A phenylalanine on one of the target's strands, with a methionine and a proline nearby, forms a nonpolar patch where a helix can lie. The target is an SMI1/KNR4 family protein from Actinospica, possibly a single domain of it, and the binder is a 63-residue minibinder with two helices. Every structure here is modeled, so each effect on binding is a prediction and not a measurement.

Target sequence: MLDTFFVNAPEGARWPLDIDTLDQHLQERFPGMNGWIRNAPALGQDYLDFDIVLDGSRRTGSYYGGGPLILNDGDAEDWAPTIAWLLSLLPSGTPAVAMRESNPEAITPLPADPSPVQIQQILEQIAPE

Starting binder: MSKEKLKRIRQSFKFMKILYEIKKAKFLEAANNDPEELEKLMKHFKKRLKRLEKLLKKAEEEE

The two are predicted to dock like this:
Amino acid sequence: MLDTFFVNAPEGARWPLDIDTLDQHLQERFPGMNGWIRNAPALGQDYLDFDIVLDGSRRTGSYYGGGPLILNDGDAEDWAPTIAWLLSLLPSGTPAVAMRESNPEAITPLPADPSPVQIQQILEQIAPE
Amino acid sequence: MSKEKLKRIRQSFKFMKILYEIKKAKFLEAANNDPEELEKLMKHFKKRLKRLEKLLKKAEEEE
């Protein structure tokens, strides 16, 4: 089942990761990455819009500075390695929560410094609505 | 409803609002000037956003 995943700091916190820094990291990790700095007036700040190649498929995402990271049209297996990688860019122990568009009421904490397998298992346990 | 659940609902609403605005901008381009297709794509996100808004209002009234 394809879904959109969100990863962010818990309410009241923000990550020390701005859109320009993530753009550079994405370019290094994903050959063929495209990125754009965009603004939507209703959102009130710039965001990074991007596409990357995952296992031969072009996938899209977005990032607001400090979060959330938004990862489109995949399953937990598709996105868990990318989520683990992004969290590794943050200081060790930085808290994170995850949400699926298909069940937004079930926003779920991630463990400290999680592995891709831990992330995949947690996301798969969030049942769609 | 606990204060922790209220915080989670607020955060979920913020995320869905952000997604809605990003999809709106992209779907205008992707719909290739087909307003009927744009409405279909946006209806899904509007429904989820409205549901979260109702849950948020209910949670705030109970607090």

That phenylalanine is the target's F6, and its neighbors are M99 and P68. The binder's first helix runs across them, from the target's E11 and I107 at one end to Y47 and D49 at the other. Its second helix meets the target loop spanning E101 to E105. Mutations always refer to the binder, and each variant is built on and compared with the incumbent, the best design so far.

Q11->I + E21->M is a far poorer predicted binder than the start. Q11 had hydrogen bonded to the backbone of the target's A9, while E21 rested against the target's A42 and L43. The model cannot place the variant reliably, so its contacts are unknown. An isoleucine side chain cannot make that hydrogen bond, which may be part of the cost.

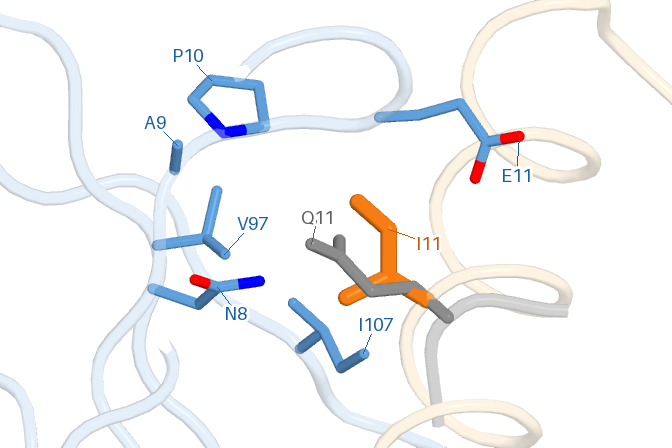
Q11->I near the target's A9, E11 and I107, with the old side chain gray, the new one orange and target residues blue. Dashes in these pictures mark polar contacts in a single prediction; the discussion ignores those that don't recur across predictions.

I18->L + K26->S + L55->F ranks worse, and its position on the target is also uncertain. In the incumbent, I18 fits against the target's L43, Y64 and P68, K26 pairs with D49, and L55 touches E105. Serine gives up the charge needed for that salt bridge, but the three effects cannot be separated.

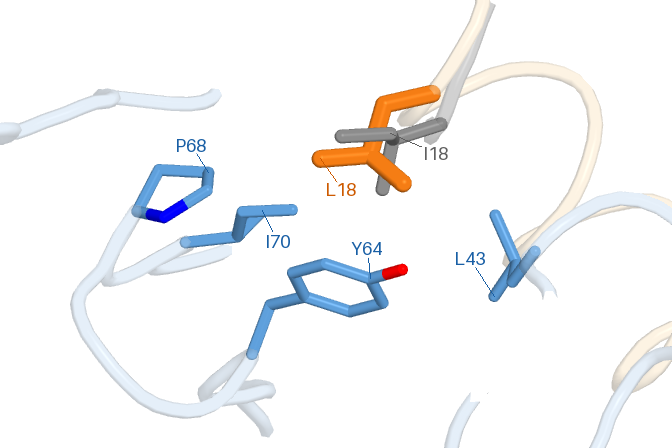
I18->L with the target's L43, Y64, P68 and I70.

With R8->Y + F15->L, predicted affinity is about unchanged, and the starting design stays. Leucine keeps the phenylalanine's contacts with the target's F6, N8, P68 and M99 but no longer reaches I107. Tyrosine lies against the target's I107 and P109, where arginine only grazed I107. Either the changes offset each other or neither matters much.

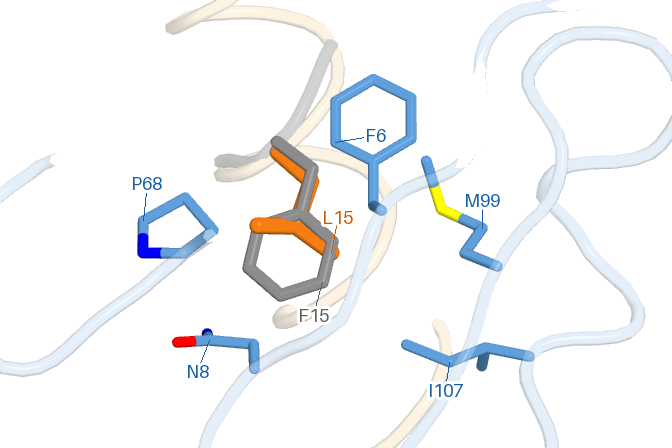
F15->L among the target's F6, N8, P68, M99 and I107.

K5->R + F15->T scores above the start and becomes the incumbent. Threonine still meets the target's F6, P68 and M99, though it lets go of N8 and I107. The binder's Q11 gains a hydrogen bond to the backbone of the target's E11, and neither residue at position 5 holds a lasting contact. A smaller side chain at 15 may let the helix settle more comfortably, although its effect is not isolated.

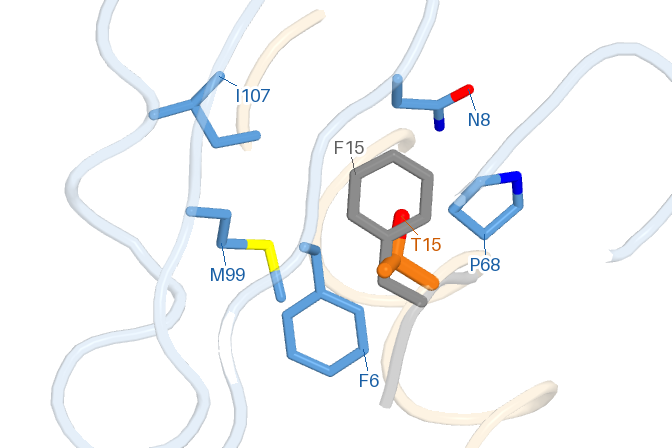
F15->T with the target's F6, N8, P68, M99 and I107.

Q11->W + K23->H is much less likely to bind, by the model. Tryptophan spreads over the target's N8, E11, V97 and I107 but loses glutamine's hydrogen bonds to the A9 and E11 backbone. Histidine only brushes the target's N72, to which K23 was hydrogen bonded. The added surface apparently does not repay the lost polar contacts.

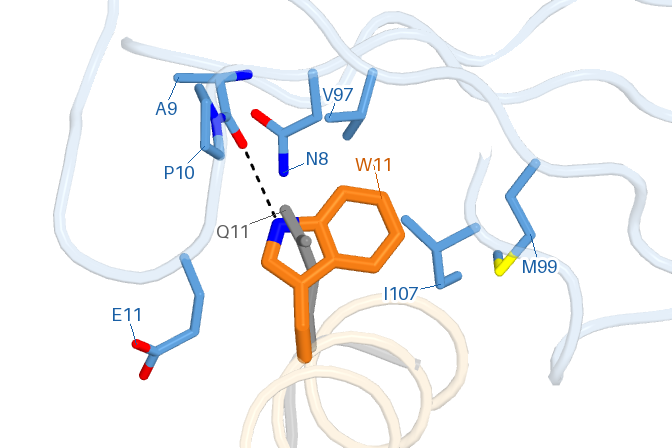
Q11->W beside the target's N8, A9, E11, V97 and I107.

Predicted affinity is lower for Q11->S + F45->Y. Serine still touches the target's E11, but it loses I107 and both backbone hydrogen bonds. Tyrosine keeps the contact of F45 with the target's E101 and drops the one with M1. Polarity alone seems insufficient at position 11, where serine is probably too short to reach glutamine's partners.

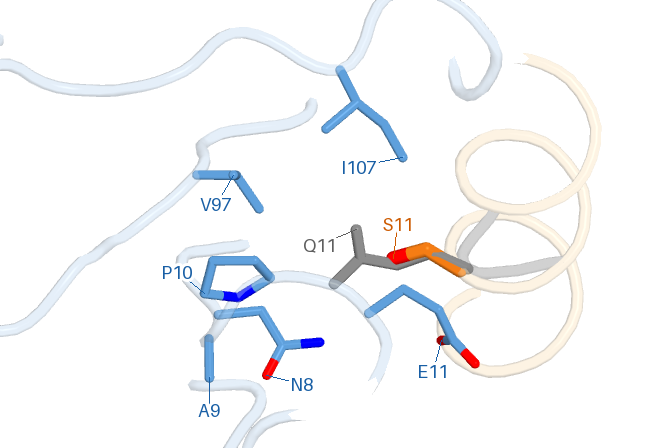
Q11->S near the target's A9, E11 and I107.

R8->W + H44->N scores below the incumbent. Tryptophan finds the target's P109, where arginine had only skimmed E105 and I107. Asparagine gives up the hydrogen bond from H44 to the target's E101. That loss or an awkward fit of the large ring could be responsible.

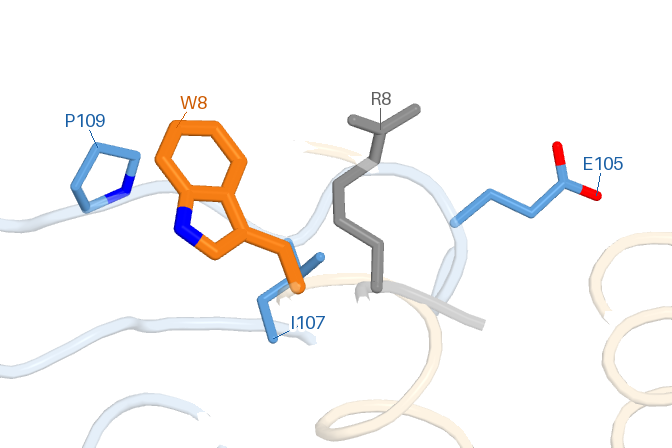
R8->W with the target's E105, I107 and P109.

S12->W + I18->W + L55->F ranks far worse, and the model finds no dependable binding arrangement. S12 had been close enough to hydrogen bond with the backbone of the target's P104, and I18 was already nestled against L43, Y64 and P68. Tryptophan probably crowds one or both places. L55->F also appeared in an earlier variant that could not be placed, so it may contribute.

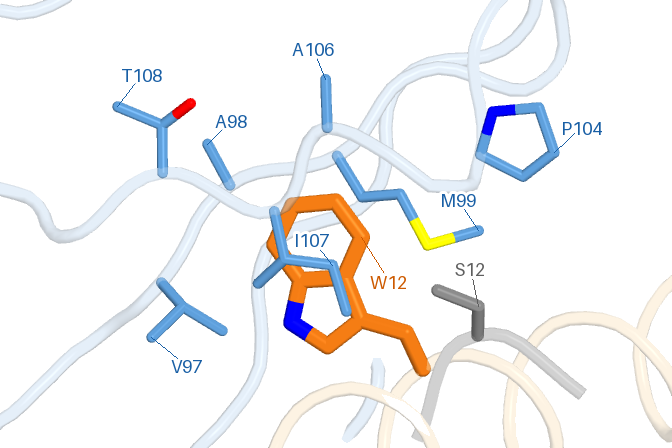
S12->W, with the variant laid onto the earlier design's pose, near the target's M99, P104, A106 and I107.

K7->Y + I22->P is a poorer predicted binder. Tyrosine touches the target's E11 as lysine did, and proline adds the target's S62 and Y64 to isoleucine's contact with Y47. Farther along the helix, however, the binder's Q11 loses its backbone hydrogen bonds and T15 leaves the target's P68. Proline lacks the amide hydrogen that a helix relies on, so a distorted first helix is a plausible cause.

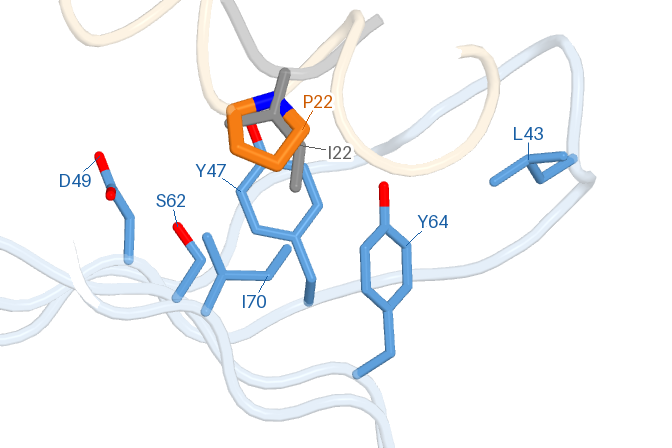
I22->P with the target's L43, Y47, S62 and Y64.

S12->A + R48->D is more likely to bind, by the model, and both mutations are carried forward. Alanine trades serine's hydrogen bond for close contact with the target's P104 and E105. Aspartate stays clear of the target, whereas R48 had bonded to the backbone of E101. The contacts do not readily explain the gain, though alanine's preference for helices may help.

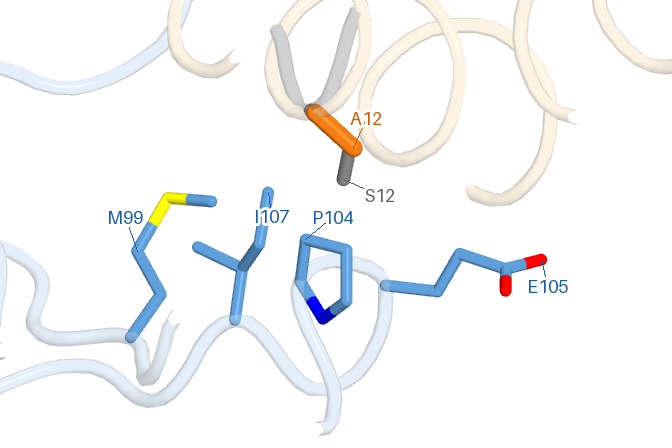
S12->A beside the target's M99, P104, E105 and I107.

T15->M + I18->L + H44->M ranks worse than this new incumbent. Methionine at 15 adds the target's N8 to threonine's contacts, leucine adds I70 to isoleucine's, and position 44 loses its faint touch on E101. Meanwhile the binder's R10 and K14 lose contact with the target's E11. Reshaping the central side chains may shift the helix at the expense of its edge.

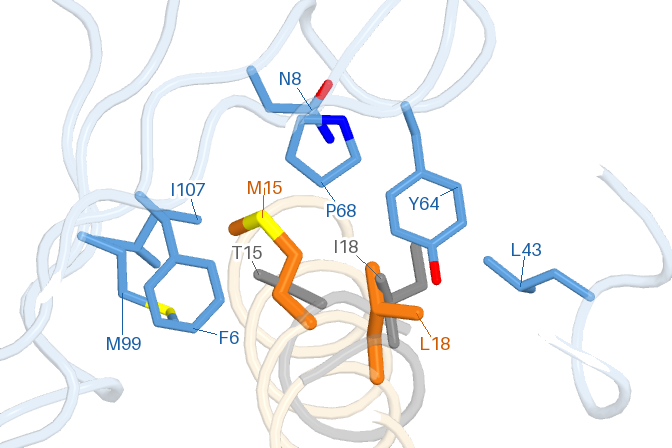
T15->M + I18->L among the target's F6, N8, L43, Y64, P68 and M99.

R10->V + K23->R + F45->L ranks level with the incumbent and is not kept. R23 forms a salt bridge with the target's E101, where lysine had only grazed N72. Valine loosens the contact with the target's E11, leucine at 45 is out of reach, and the binder's R51 loses its salt bridge to E105. These peripheral gains and losses appear to cancel.

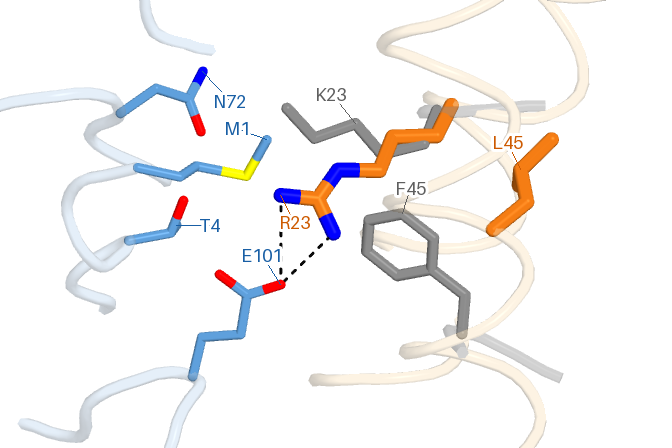
K23->R + F45->L with the target's M1, T4, N72 and E101.

For Q11->V + I22->L + A30->S, predicted affinity is lower. Valine touches the target's N8, P10, E11 and I107 but cannot supply the backbone hydrogen bonds, and the binder's K14 loses its salt bridge with E11. Leucine adds the target's L43 alongside Y47, while position 30 remains away from the interface. The weakened polar contacts around position 11 are the likeliest explanation.

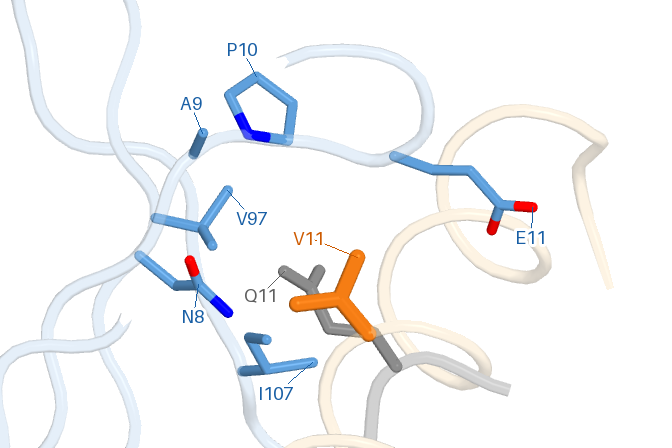
Q11->V beside the target's N8, A9, P10, E11 and I107.

R8->L + L19->Y + D48->E is a better predicted binder and takes over as incumbent. Tyrosine keeps leucine's contacts with the target's F6 and E101, extends to T4 and I70, and hydrogen bonds to T4 and E101. Its ring and hydroxyl suit a spot where nonpolar surface meets polar groups. L8 settles against the target's V97, I107 and P109, which arginine scarcely used, and the binder's R5 now bonds to the backbone of E105 and I107. Position 48 remains free, and Q11 keeps its bond to A9 while losing the one to E11. Both L8 and Y19 plausibly contribute.

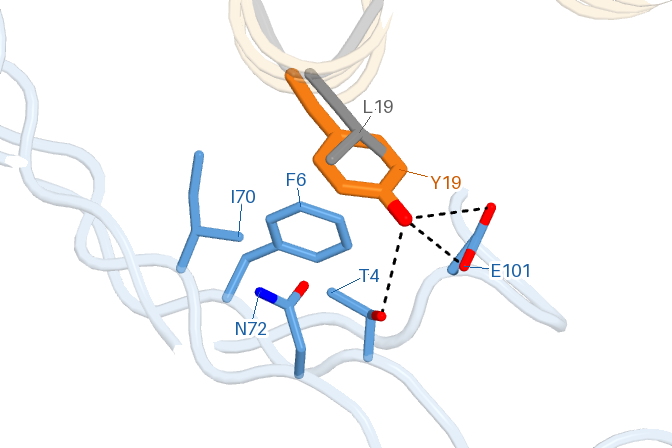
L19->Y with the target's T4, F6, I70, N72 and E101.

K17->R + A25->I + L55->M scores about the same, so the incumbent stands. Isoleucine reaches the target's Y47 as well as the A40 that alanine touched. Arginine comes just within range of the target's A42, and methionine replaces leucine against E105. The extra contact brings no net predicted benefit in this combination.

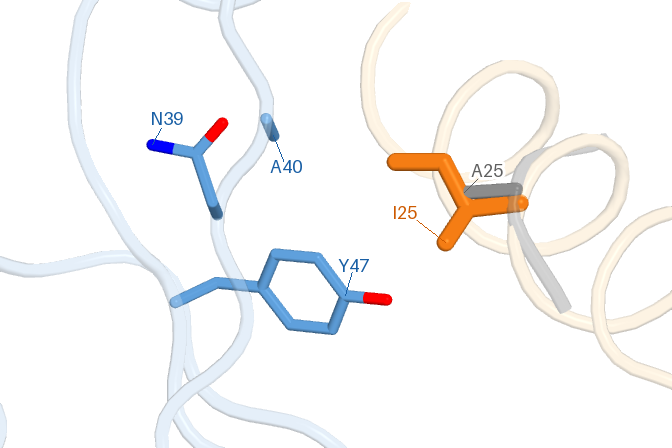
A25->I with the target's N39, A40 and Y47.

R5->K + Q11->F scores far below the incumbent. Lysine loses arginine's hydrogen bonds to the backbone of the target's E105 and I107. Phenylalanine covers more of the target, including N8, V97 and M99, but forfeits the bond to A9, and the binder's L8 comes away from V97 and P109. The ring may displace this end of the helix just as its polar anchors are removed.

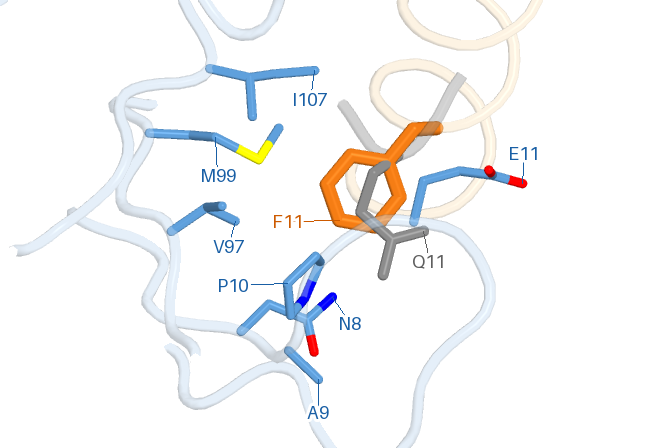
Q11->F among the target's N8, A9, E11, V97, M99 and I107.

K7->E + I9->L + A25->I ranks better, and all three mutations are retained. I25 again spans the target's A40 and Y47, and the binder's I22 picks up S62. Leucine touches the target's E105 as isoleucine did, while position 7 stays at the fringe of the target's E11. Since A25->I was earlier part of a neutral variant, the gain may depend on its companions, perhaps through a steadier helix. The contacts do not settle this.

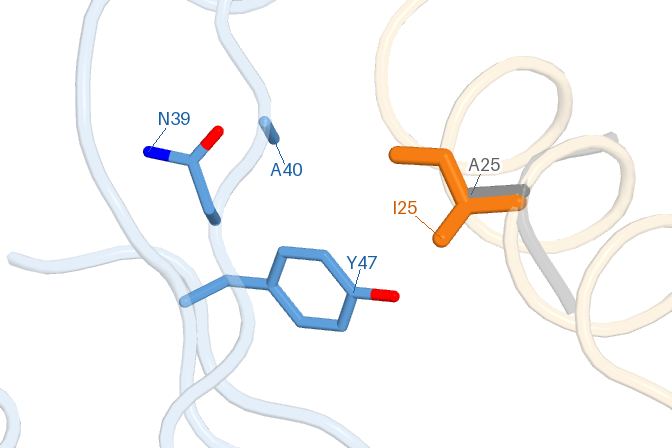
A25->I beside the target's N39, A40 and Y47.

K17->R + E21->V + K24->I is about as likely to bind as the incumbent, by the model, and is set aside. Valine keeps glutamate's contact with the target's L43 but loses A42. Arginine brushes both, where lysine had no regular partner, and position 24 stays off the target. This edge of the helix seems tolerant.

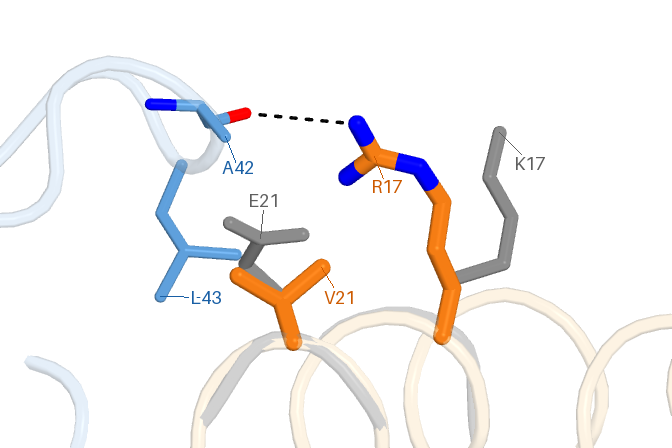
E21->V + K17->R near the target's A42 and L43.

The best design overall is therefore the one produced by K7->E + I9->L + A25->I. It ranks far better than the start, has a confidently predicted interface, and carries K5->R + K7->E + R8->L + I9->L + S12->A + F15->T + L19->Y + A25->I + R48->E.

Final binder: MSKERLELLRQAFKTMKIYYEIKKIKFLEAANNDPEELEKLMKHFKKELKRLEKLLKKAEEEE

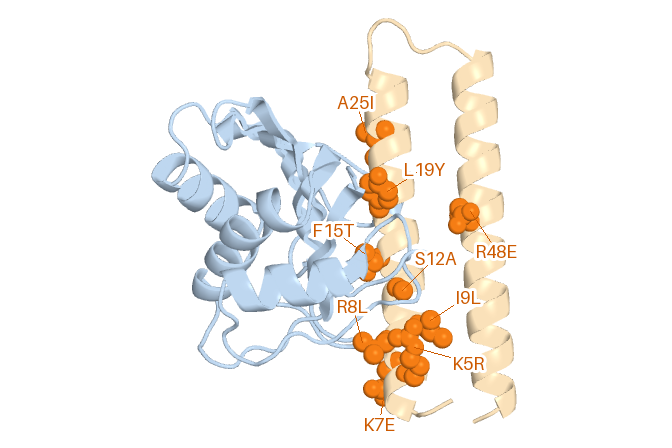
The whole final complex, with the target pale blue, the binder pale orange and the side chains that differ from the start as orange spheres.

The predictions favor a first helix that lies close to the target, with nonpolar contacts along its face and well-placed hydrogen bonds. Near its start, they favor arginine at 5 to reach the backbone of the target's E105 and I107, leucine at 8 against V97, I107 and P109, and glutamine at 11 bonded to the backbone of A9. Every variant that replaces this glutamine ranks worse, although each carries another mutation too.

In the middle, the preferred side chains are compact: alanine at 12 against the target's M99 and I107, and threonine at 15 over F6, P68 and M99, with a hydrogen bond to N8. Tyrosine at 19 joins the F6 patch to the target's T4 and E101. Isoleucines at 18, 22 and 25 follow the target's surface from P68 and Y64 past L43 to Y47 and A40. At the rim, the binder's K14, E29 and R51 pair with the target's E11, R38 and E105, while position 48 needs no contact.

The predictions argue against large aromatic rings at 11, 12 or 18, proline within the first helix, and giving up the hydrogen bond at 11 merely to cover more surface.